Substitutions in an antibody against PilZ

The starting design is an antibody Fv that meets its target, the pilus assembly protein PilZ from Burkholderiales, mainly through its heavy-chain loops.

Target sequence: MSTPPAASTAPRPSVIQLAIKEKAALYAAYIPLFADGGMFIPTTRDYKLGDDVYVLLSLPEDLQRYPVAGKVAWVTPARAAANRTQGVGIRFPADDKSKALKTKIEQILGAHLGSERPTQTI

Starting design: VH: QVHLEESGGGLVKPGGSLRLSCVASGFIFDDYSMSWIRQAPGKGLEWLSYISYSKSSSSNADSMKGRFTISRDNARSSLYLQVHSLRVEDTAVYYCARELLTLFPGNDGFSHWGQGTLVTVSS VL: QSALTQPPSASGTPGQRVTISCSGSSSIFDDTGVHWYQQLPGTAPKLLIYSDNRRPSGVPDRFSGSRSGTSASLAISGLRSEDEADYYCAAEADGSNSWVFGTGTKVTVL

The predicted pose of the binder on its target:
């Protein structure tokens, strides 16, 4: 007998709103090193590696909202170096929506994908 | 070093026109949105106009509509403000400004400002 | 067109704490962070505090910001003669790429 519905009544994770208005900010947040892409998410919440993170993402000059679900693969703590923002980096999942999002982000960034300028995760 | 340098101010008669320029260096200009802000002598700061990094959108303060046009030339790393039908109350120092790059949602402050260019509107 | 109100002046003696308020509508304060600018005489404004309480690199920790409801505050602890300047709060209106500056506060060091 299946049982406890306790898991089905657990609180749902909150969704982080992330509106990236500038191409330079998108460059700093995007994580091209992950095979399916990734994103740095500024947050003060205490996440651990492997945690699920849900984001409603807005891209520069794009009215569409992109729901993103990923797993934490990078953590920047609250008292990190002065030029680092507290938050987490997530891996995009290997699904069709996330692949389309990765393609969209990379189209916006263009030649910046090859830049060695610092980001929030490198 | 990020640097913004305004020019094109000067003395102009009421009803006249000017084109203000802002040349940027020390950063990749076409990655950032830009604004113009002014300050009349002895007065506070007044935001005037914004243009997105790709030029696809812009906005103006309500008091400026119809007289001020923001534009940019990304190949020249230059921001412009075309001002028409100038009035004595448009006498001010005009600043260009770039936002602070952060990842927090919402707006960031104007972290880098030029030195300003003075426009004096007088007979 | 300014929707952010500040006291026109504030003063203190060296070493004191001075606080500057910034009041606005709930629609502005619900949607955006509040920023603070210092303008020394004859110079361009300088970003002092952004997103309510964050300091850019190079700003001393004796400057601090806070926000509660529709009111924001800048505090200057350990007041120094070099802090004599005009101070402006600012916010983006409704996330619409429109900005509003406060009315400004002249701080005098006695």
């Amino acid at each position: 007998m299946s049982t406890p519905p306790a898991a089905s009544t657990a609180p749902r994770p909150s969704v982080i709103q992330l509106a990236i208005k500038e191409k330079a900010a998108l460059y700093a947040a995007y994580i091209p090193l992950f095979a399916d892409g990734g994103m740095f998410i500024p947050t003060t919440r205490d996440y651990k590696l492997g945690d699920d993170v849900y984001v409603l993402l807005s891209l520069p000059e794009d009215l569409q909202r992109y729901p993103v679900a990923g797993k934490v693969a990078w953590v920047t703590p609250a008292r990190a170096a002065a030029n680092r923002t507290q938050g987490v980096g997530i891996r995009f999942p290997a699904d069709d929506k996330s692949k389309a999002l990765k393609t969209k982000i990379e189209q916006i960034l263009g030649a910046h994908l090859g830049s060695e300028r610092p980001t929030q995760t490198i | 070093q990020v640097h913004l340098e305004e020019s094109g101010g000067g003395l102009v008669k009421p009803g006249g026109s000017l084109r203000l320029s802002c040349v940027a260096s020390g950063f990749i200009f076409d990655d950032y949105s830009m604004s113009w802000i002014r300050q009349a002598p002895g007065k506070g700061l007044e935001w005037l106009s914004y243009i997105s990094y790709s030029k696809s959108s812009s906005s103006n303060a309500d008091s400026m509509k119809g007289r001020f046009t923001i534009s940019r030339d990304n190949a020249r790393s230059s921001l412009y403000l075309q001002v028409h039908s100038l009035r004595v109350e448009d006498t001010a120092v005009y600043y260009c400004a770039r936002e602070l790059l952060t990842l927090f949602p919402g707006n960031d402050g104007f972290s880098h400002w030029g030195q300003g260019t003075l426009v004096t509107v007088s007979s | 067109q300014s929707a952010l109100t500040q006291p026109p002046s504030a003063s203190g003696t060296p070493g004191q704490r001075v606080t500057i308020s910034c009041s606005g509508s709930s629609s502005i304060f619900d949607d955006t962070g509040v920023h603070w600018y210092q303008q020394l005489p004859g110079t361009a404004p300088k970003l002092l505090i952004y997103s309510d309480n964050r300091r850019p690199s190079g700003v001393p920790d004796r400057f601090s910001g806070s926000r509660s409801g529709t009111s924001a505050s800048l505090a200057i602890s350990g007041l120094r003669s070099e802090d004599e300047a005009d101070y402006y709060c600012a916010a983006e209106a409704d996330g619409s790429n429109s900005w509003v500056f406060g009315t400004g506060t002249k701080v005098t060091v006695l």

Numbering is sequential along each chain. CDR-H1 lies against target E22, K23 and A24, where a helix begins, and CDR-H2 gathers around target loop residue E61. CDR-H3 covers a nonpolar patch running from target A25 to P42, while CDR-L3 reaches target K21.

Every complex here is modeled, so contacts and binding outcomes are predictions rather than measurements. Each variant is made from and compared with the template, the best design so far.

1. What does heavy-chain S33->K + E99->D do, when the serine hydrogen-bonds to target E22 and the glutamate sits near that same acid? Prediction: the pair is expected to hurt. No reliable pose emerges, but lysine may be too long for the serine's place, and aspartate keeps the like charge.

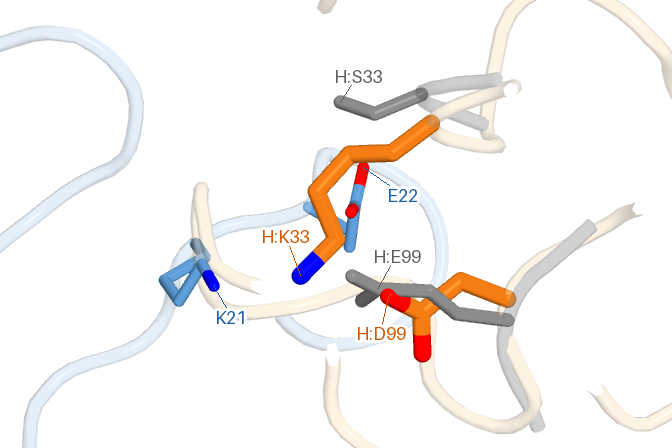
Heavy-chain S33->K + E99->D laid onto the template's pose near target K21 and E22, with old side chains gray, new ones orange and target residues blue. In every panel, a dashed line is a polar contact in that particular model; the description keeps to bonds found in a majority of the models.

2. Heavy-chain I28 rests on target R117, D30 grazes target K23, and F104 covers target P42 and T85. How does I28->P + D30->S + F104->Y fare? Prediction: modeled affinity decreases. The new contacts are uncertain; proline could distort CDR-H1, or tyrosine's hydroxyl could suit the patch poorly.

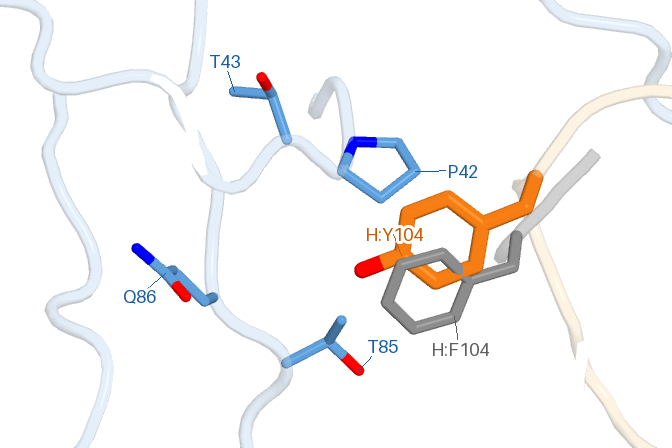
Heavy-chain F104->Y with target P42, T85 and Q86.

3. What follows from heavy-chain S56->I + L103->F, where serine bonds to target E61 and leucine nestles among target A25, A29, F40 and P42? Prediction: this is expected to hurt, and the binder's placement becomes unclear. Isoleucine has no hydroxyl to offer, and phenylalanine may overfill the leucine's site.

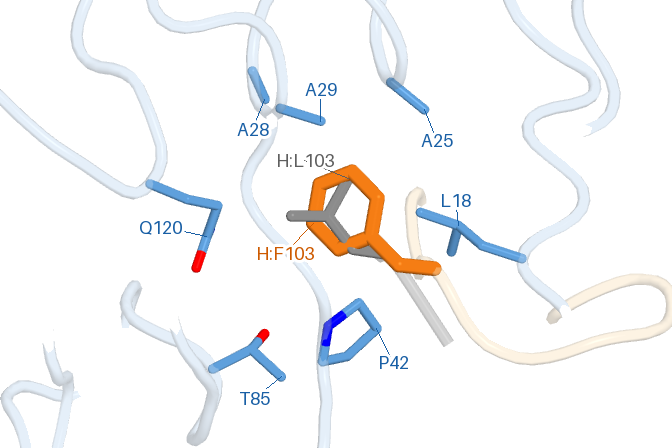
Heavy-chain L103->F among target A25, A29 and P42.

4. Heavy-chain S57 has no lasting target contact. What if it changes along with the leucine in that nonpolar site, in heavy-chain S57->K + L103->N? Prediction: computed affinity decreases, with no dependable pose. A plausible cost is burying a polar amide against nonpolar side chains.

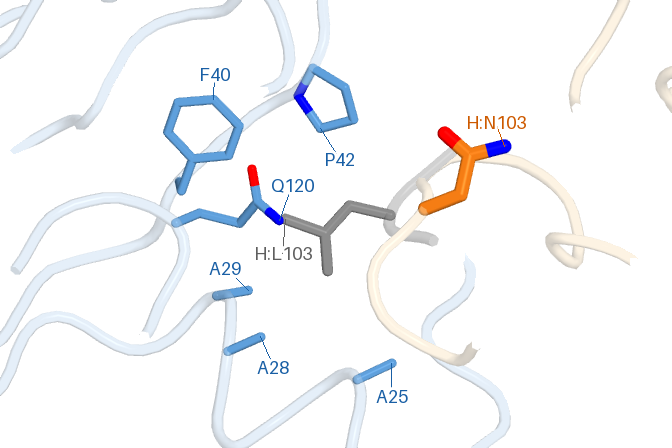
Heavy-chain L103->N with target A25, A29, F40 and P42.

5. How does heavy-chain S33->D + S52->G + light-chain E92->T compare, replacing hydrogen bonds to target E22 and E61 and a salt bridge to target K21, respectively? Prediction: the combination is expected to hurt. Its geometry is unresolved, but aspartate may repel target E22, and the other replacements cannot keep the original side-chain bonds.

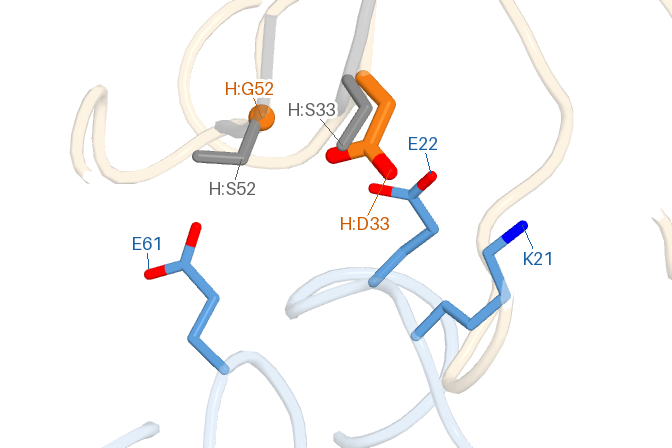
Heavy-chain S33->D + S52->G laid onto the template's pose near target K21, E22 and E61.

6. Heavy-chain S52 and S56 both bond to target E61, while heavy-chain E99 neighbors target E22. What comes of S52->L + S56->E + E99->N? Prediction: expected affinity decreases, and no clear arrangement appears. Losing hydroxyls and adding an acid beside target E61 may outweigh any relief near target E22.

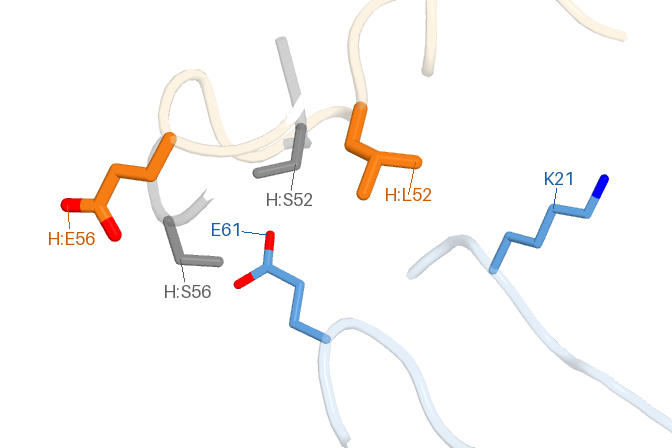
Heavy-chain S52->L + S56->E near target K21 and E61.

7. What about heavy-chain I28->D + Y53->H + F104->Y, where isoleucine touches target R117, tyrosine spans target K23, P60 and E61, and phenylalanine meets target P42 and T85? Prediction: these substitutions are expected to hurt. Without a trustworthy pose the cause stays open, though histidine may cover less surface than tyrosine.

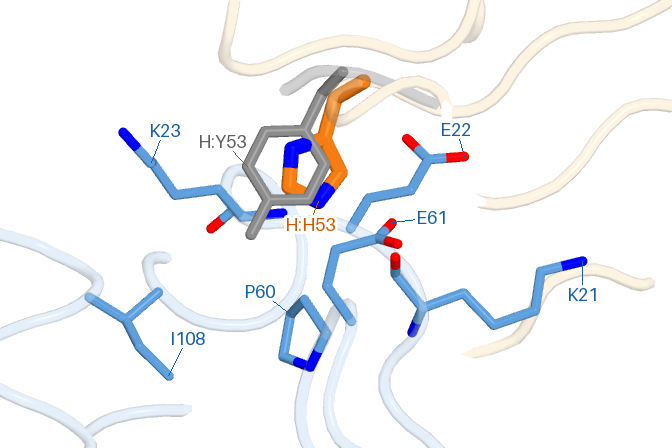
Heavy-chain Y53->H with target K23, P60 and E61.

8. Heavy-chain D31 forms a salt bridge with target K23 and hydrogen bonds with target H112 and the A24 backbone. With heavy-chain I28 against target R117, what does I28->T + D31->N bring? Prediction: modeled affinity decreases, so the starting design remains the template. Contacts cannot be assigned, but asparagine may surrender the salt bridge for little in return.

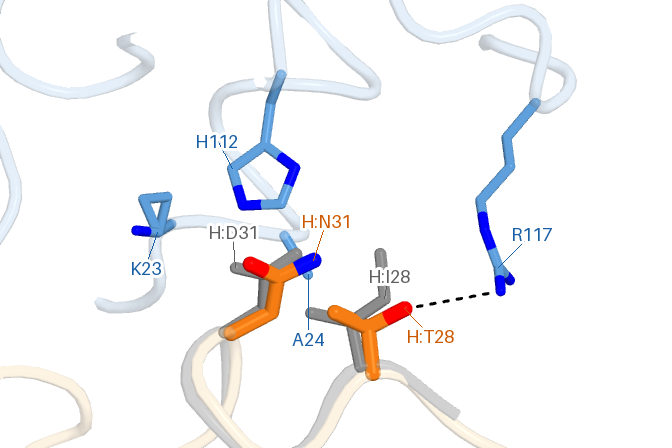
Heavy-chain I28->T + D31->N near target K23, A24, H112 and R117.

9. What if those same positions change together with the acid beside target E22, in heavy-chain I28->T + D31->M + E99->R? Prediction: computed affinity increases greatly, and this variant becomes the template. Threonine hydrogen-bonds to target R117. Methionine lies against target K23, A24, Y27 and H112, with backbone hydrogen bonds to the first two. Arginine forms a salt bridge with target E22, and heavy-chain D30 gains a hydrogen bond to target H112. Turning repulsion into attraction and extending the packing probably both contribute, although no substitution is tested alone.

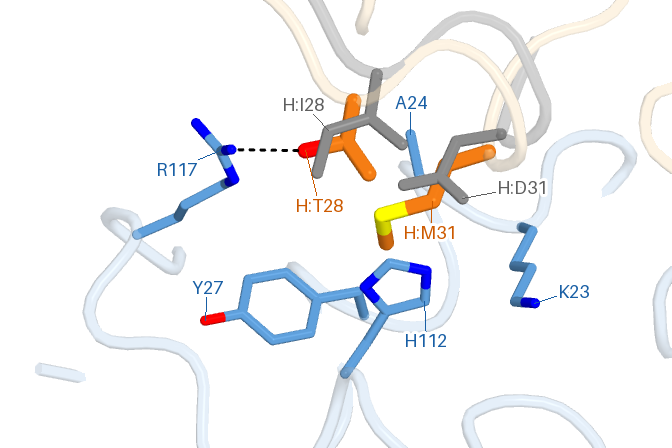
Heavy-chain I28->T + D31->M near target K23, Y27, H112 and R117.

10. How does heavy-chain D30->Y + L103->I fare, given the aspartate's bond to target H112 and the leucine's seat among target A25, A29, F40, P42 and Q120? Prediction: it is expected to hurt badly, leaving no convincing pose. Tyrosine may break that bond, and isoleucine, which branches nearer the backbone, may fit poorly.

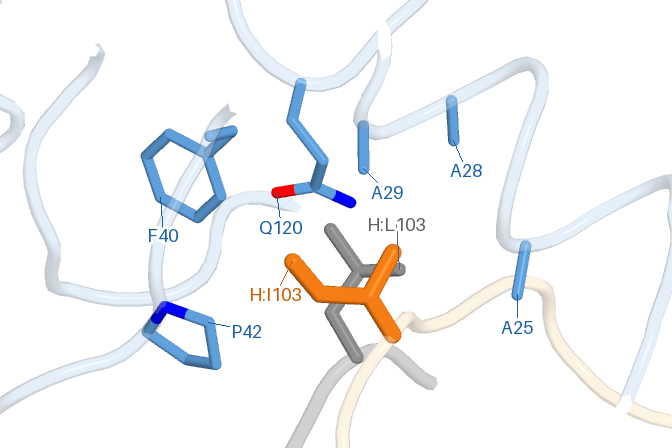
Heavy-chain L103->I among target A25, A29, F40 and P42.

11. What happens when two serines hydrogen-bonded to target E61 become positively charged, in heavy-chain S54->R + S56->R? Prediction: modeled affinity decreases. Both arginines touch target E61 without forming salt bridges, suggesting that opposite charge needs suitable geometry. Meanwhile, target K21 trades a hydrogen bond with heavy-chain N107 for a salt bridge with heavy-chain D108.

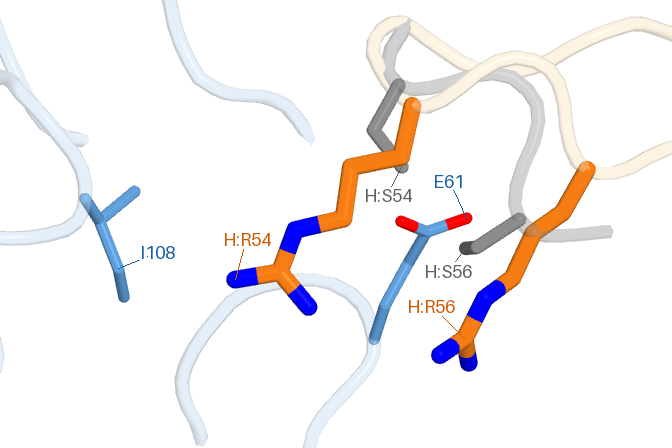
Heavy-chain S54->R + S56->R with target E61 and I108.

12. Heavy-chain S52 bonds to target E61, and its neighbor Y53 leans on target K23, P60 and E61. What does S52->V + Y53->F do? Prediction: the change is expected to hurt. Valine merely touches target E61, while phenylalanine keeps the ring's contacts and adds target E22. Heavy-chain Y50 gains a hydrogen bond to target E22, and target K21 swaps partners as in variant 11. The lost serine bond may outweigh these gains.

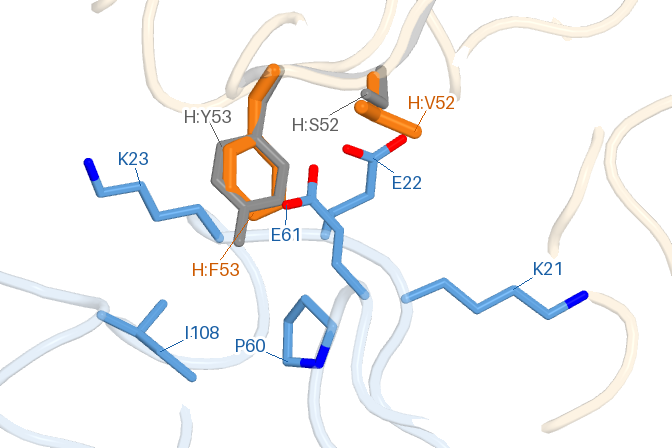
Heavy-chain S52->V + Y53->F near target E22, K23, P60 and E61.

13. What results from heavy-chain Y32->F + S56->K, where tyrosine rests on target A24 and serine bonds to target E61? Prediction: the pair is expected to help, and it is carried into the template. Phenylalanine keeps the target A24 contact, lysine lies against target E61, and heavy-chain S57 now hydrogen-bonds to that acid. Heavy-chain N107 loses its bond to target K21. The new serine bond may replace the old one, but the contacts do not clearly explain the gain.

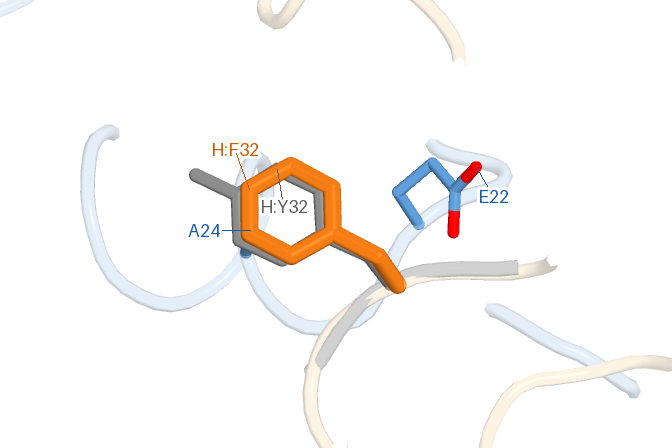
Heavy-chain Y32->F beside target E22 and A24.

14. With both serines bonded to target E61 and the phenylalanine over target P42 and T85, how does heavy-chain S52->R + S57->Y + F104->L compare? Prediction: computed affinity decreases sharply. The binder cannot be placed reliably; bulky residues may crowd target E61, while leucine may cover less than the ring.

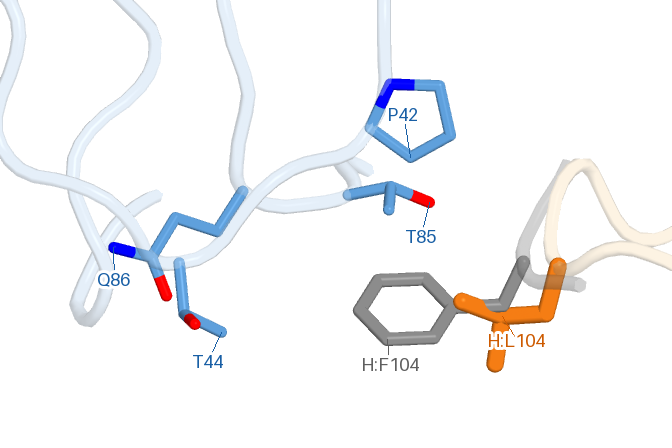
Heavy-chain F104->L with target P42, T85 and Q86.

15. What about heavy-chain S52->K + N107->W, changing a partner of target E61 and an asparagine now without a persistent contact? Prediction: this is expected to hurt severely. No settled pose shows why, though either larger side chain could lack room.

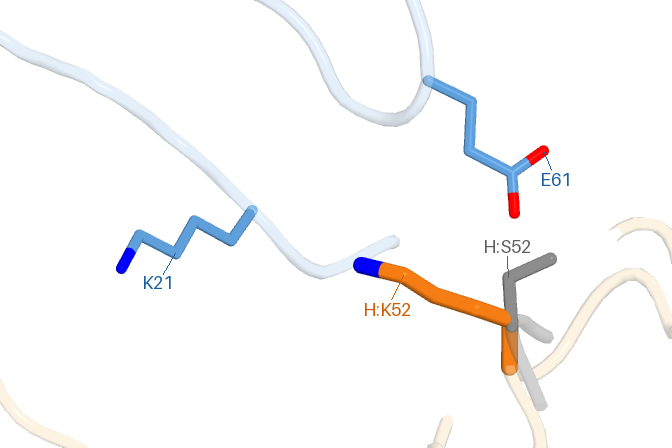
Heavy-chain S52->K near target K21 and E61.

16. Heavy-chain M31 touches target K23, A24, Y27 and H112, heavy-chain L101 touches target A24 and A25, and heavy-chain N107 has no regular partner. What follows from M31->L + L101->P + N107->E? Prediction: modeled affinity decreases, and the pose shifts. The new leucine misses target Y27 and the backbone bond to target K23, proline adds target E22, and glutamate finds no lasting contact. Heavy-chain L103 leaves target F40, while heavy-chain F104 exchanges target T85 for L18. A poorer fit across both loops seems likely.

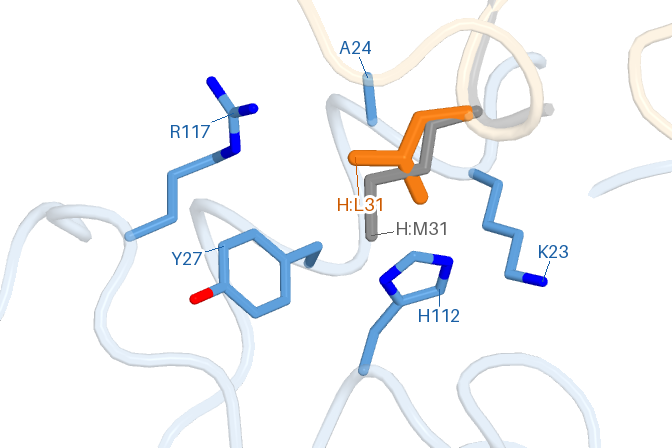
Heavy-chain M31->L with target K23, A24, Y27 and H112.

17. What does heavy-chain S52->R + light-chain E92->Y do, replacing the serine bonded to target E61 and the glutamate paired with target K21? Prediction: expected affinity decreases steeply, with the pose undetermined. Crowding near target E61 and losing the salt bridge are both plausible causes.

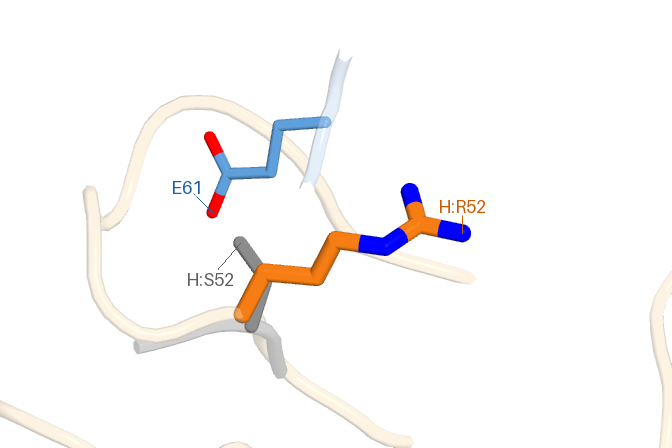
Heavy-chain S52->R beside target E61.

The best design is variant 13, carrying heavy-chain I28->T + D31->M + Y32->F + S56->K + E99->R. Its predicted affinity is far above that of the starting design, and its interface is modeled with moderate confidence.

Final design: VH: QVHLEESGGGLVKPGGSLRLSCVASGFTFDMFSMSWIRQAPGKGLEWLSYISYSKKSSSNADSMKGRFTISRDNARSSLYLQVHSLRVEDTAVYYCARRLLTLFPGNDGFSHWGQGTLVTVSS VL: QSALTQPPSASGTPGQRVTISCSGSSSIFDDTGVHWYQQLPGTAPKLLIYSDNRRPSGVPDRFSGSRSGTSASLAISGLRSEDEADYYCAAEADGSNSWVFGTGTKVTVL

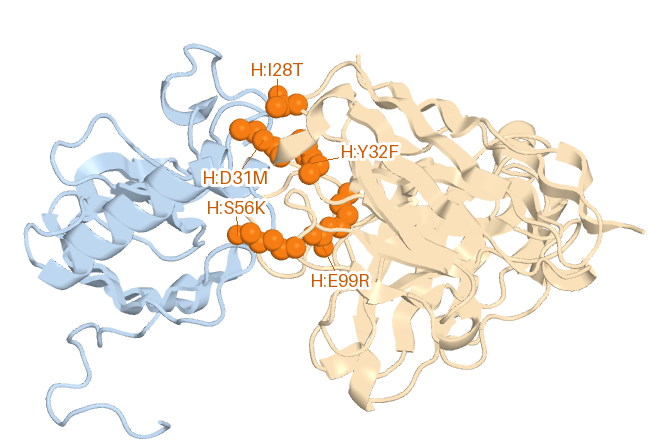
The final complex, with the target pale blue, the binder pale orange and side chains that differ from the start as orange spheres.

Because substitutions always come in groups here, what PilZ wants at each position is an inference. Near the start of its helix, the predictions favor complementary polar partners: heavy-chain R99 and S33 for target E22, and light-chain E92 for target K21. Alongside, they favor a flexible, nonpolar heavy-chain M31 reaching target Y27, an aromatic heavy-chain F32 over target A24, and heavy-chain D30 bonding to target H112.

Around target E61, the predictions favor small hydrogen-bond donors at heavy-chain 52, 54 and 57, with tyrosine at 53 and lysine accommodated at 56. On the nonpolar patch, they favor keeping heavy-chain L101, L103 and F104. They disfavor acids facing target E22 or E61, bulk at heavy-chain 52, and changes of shape or polarity at heavy-chain 103 and 104, even seemingly conservative ones.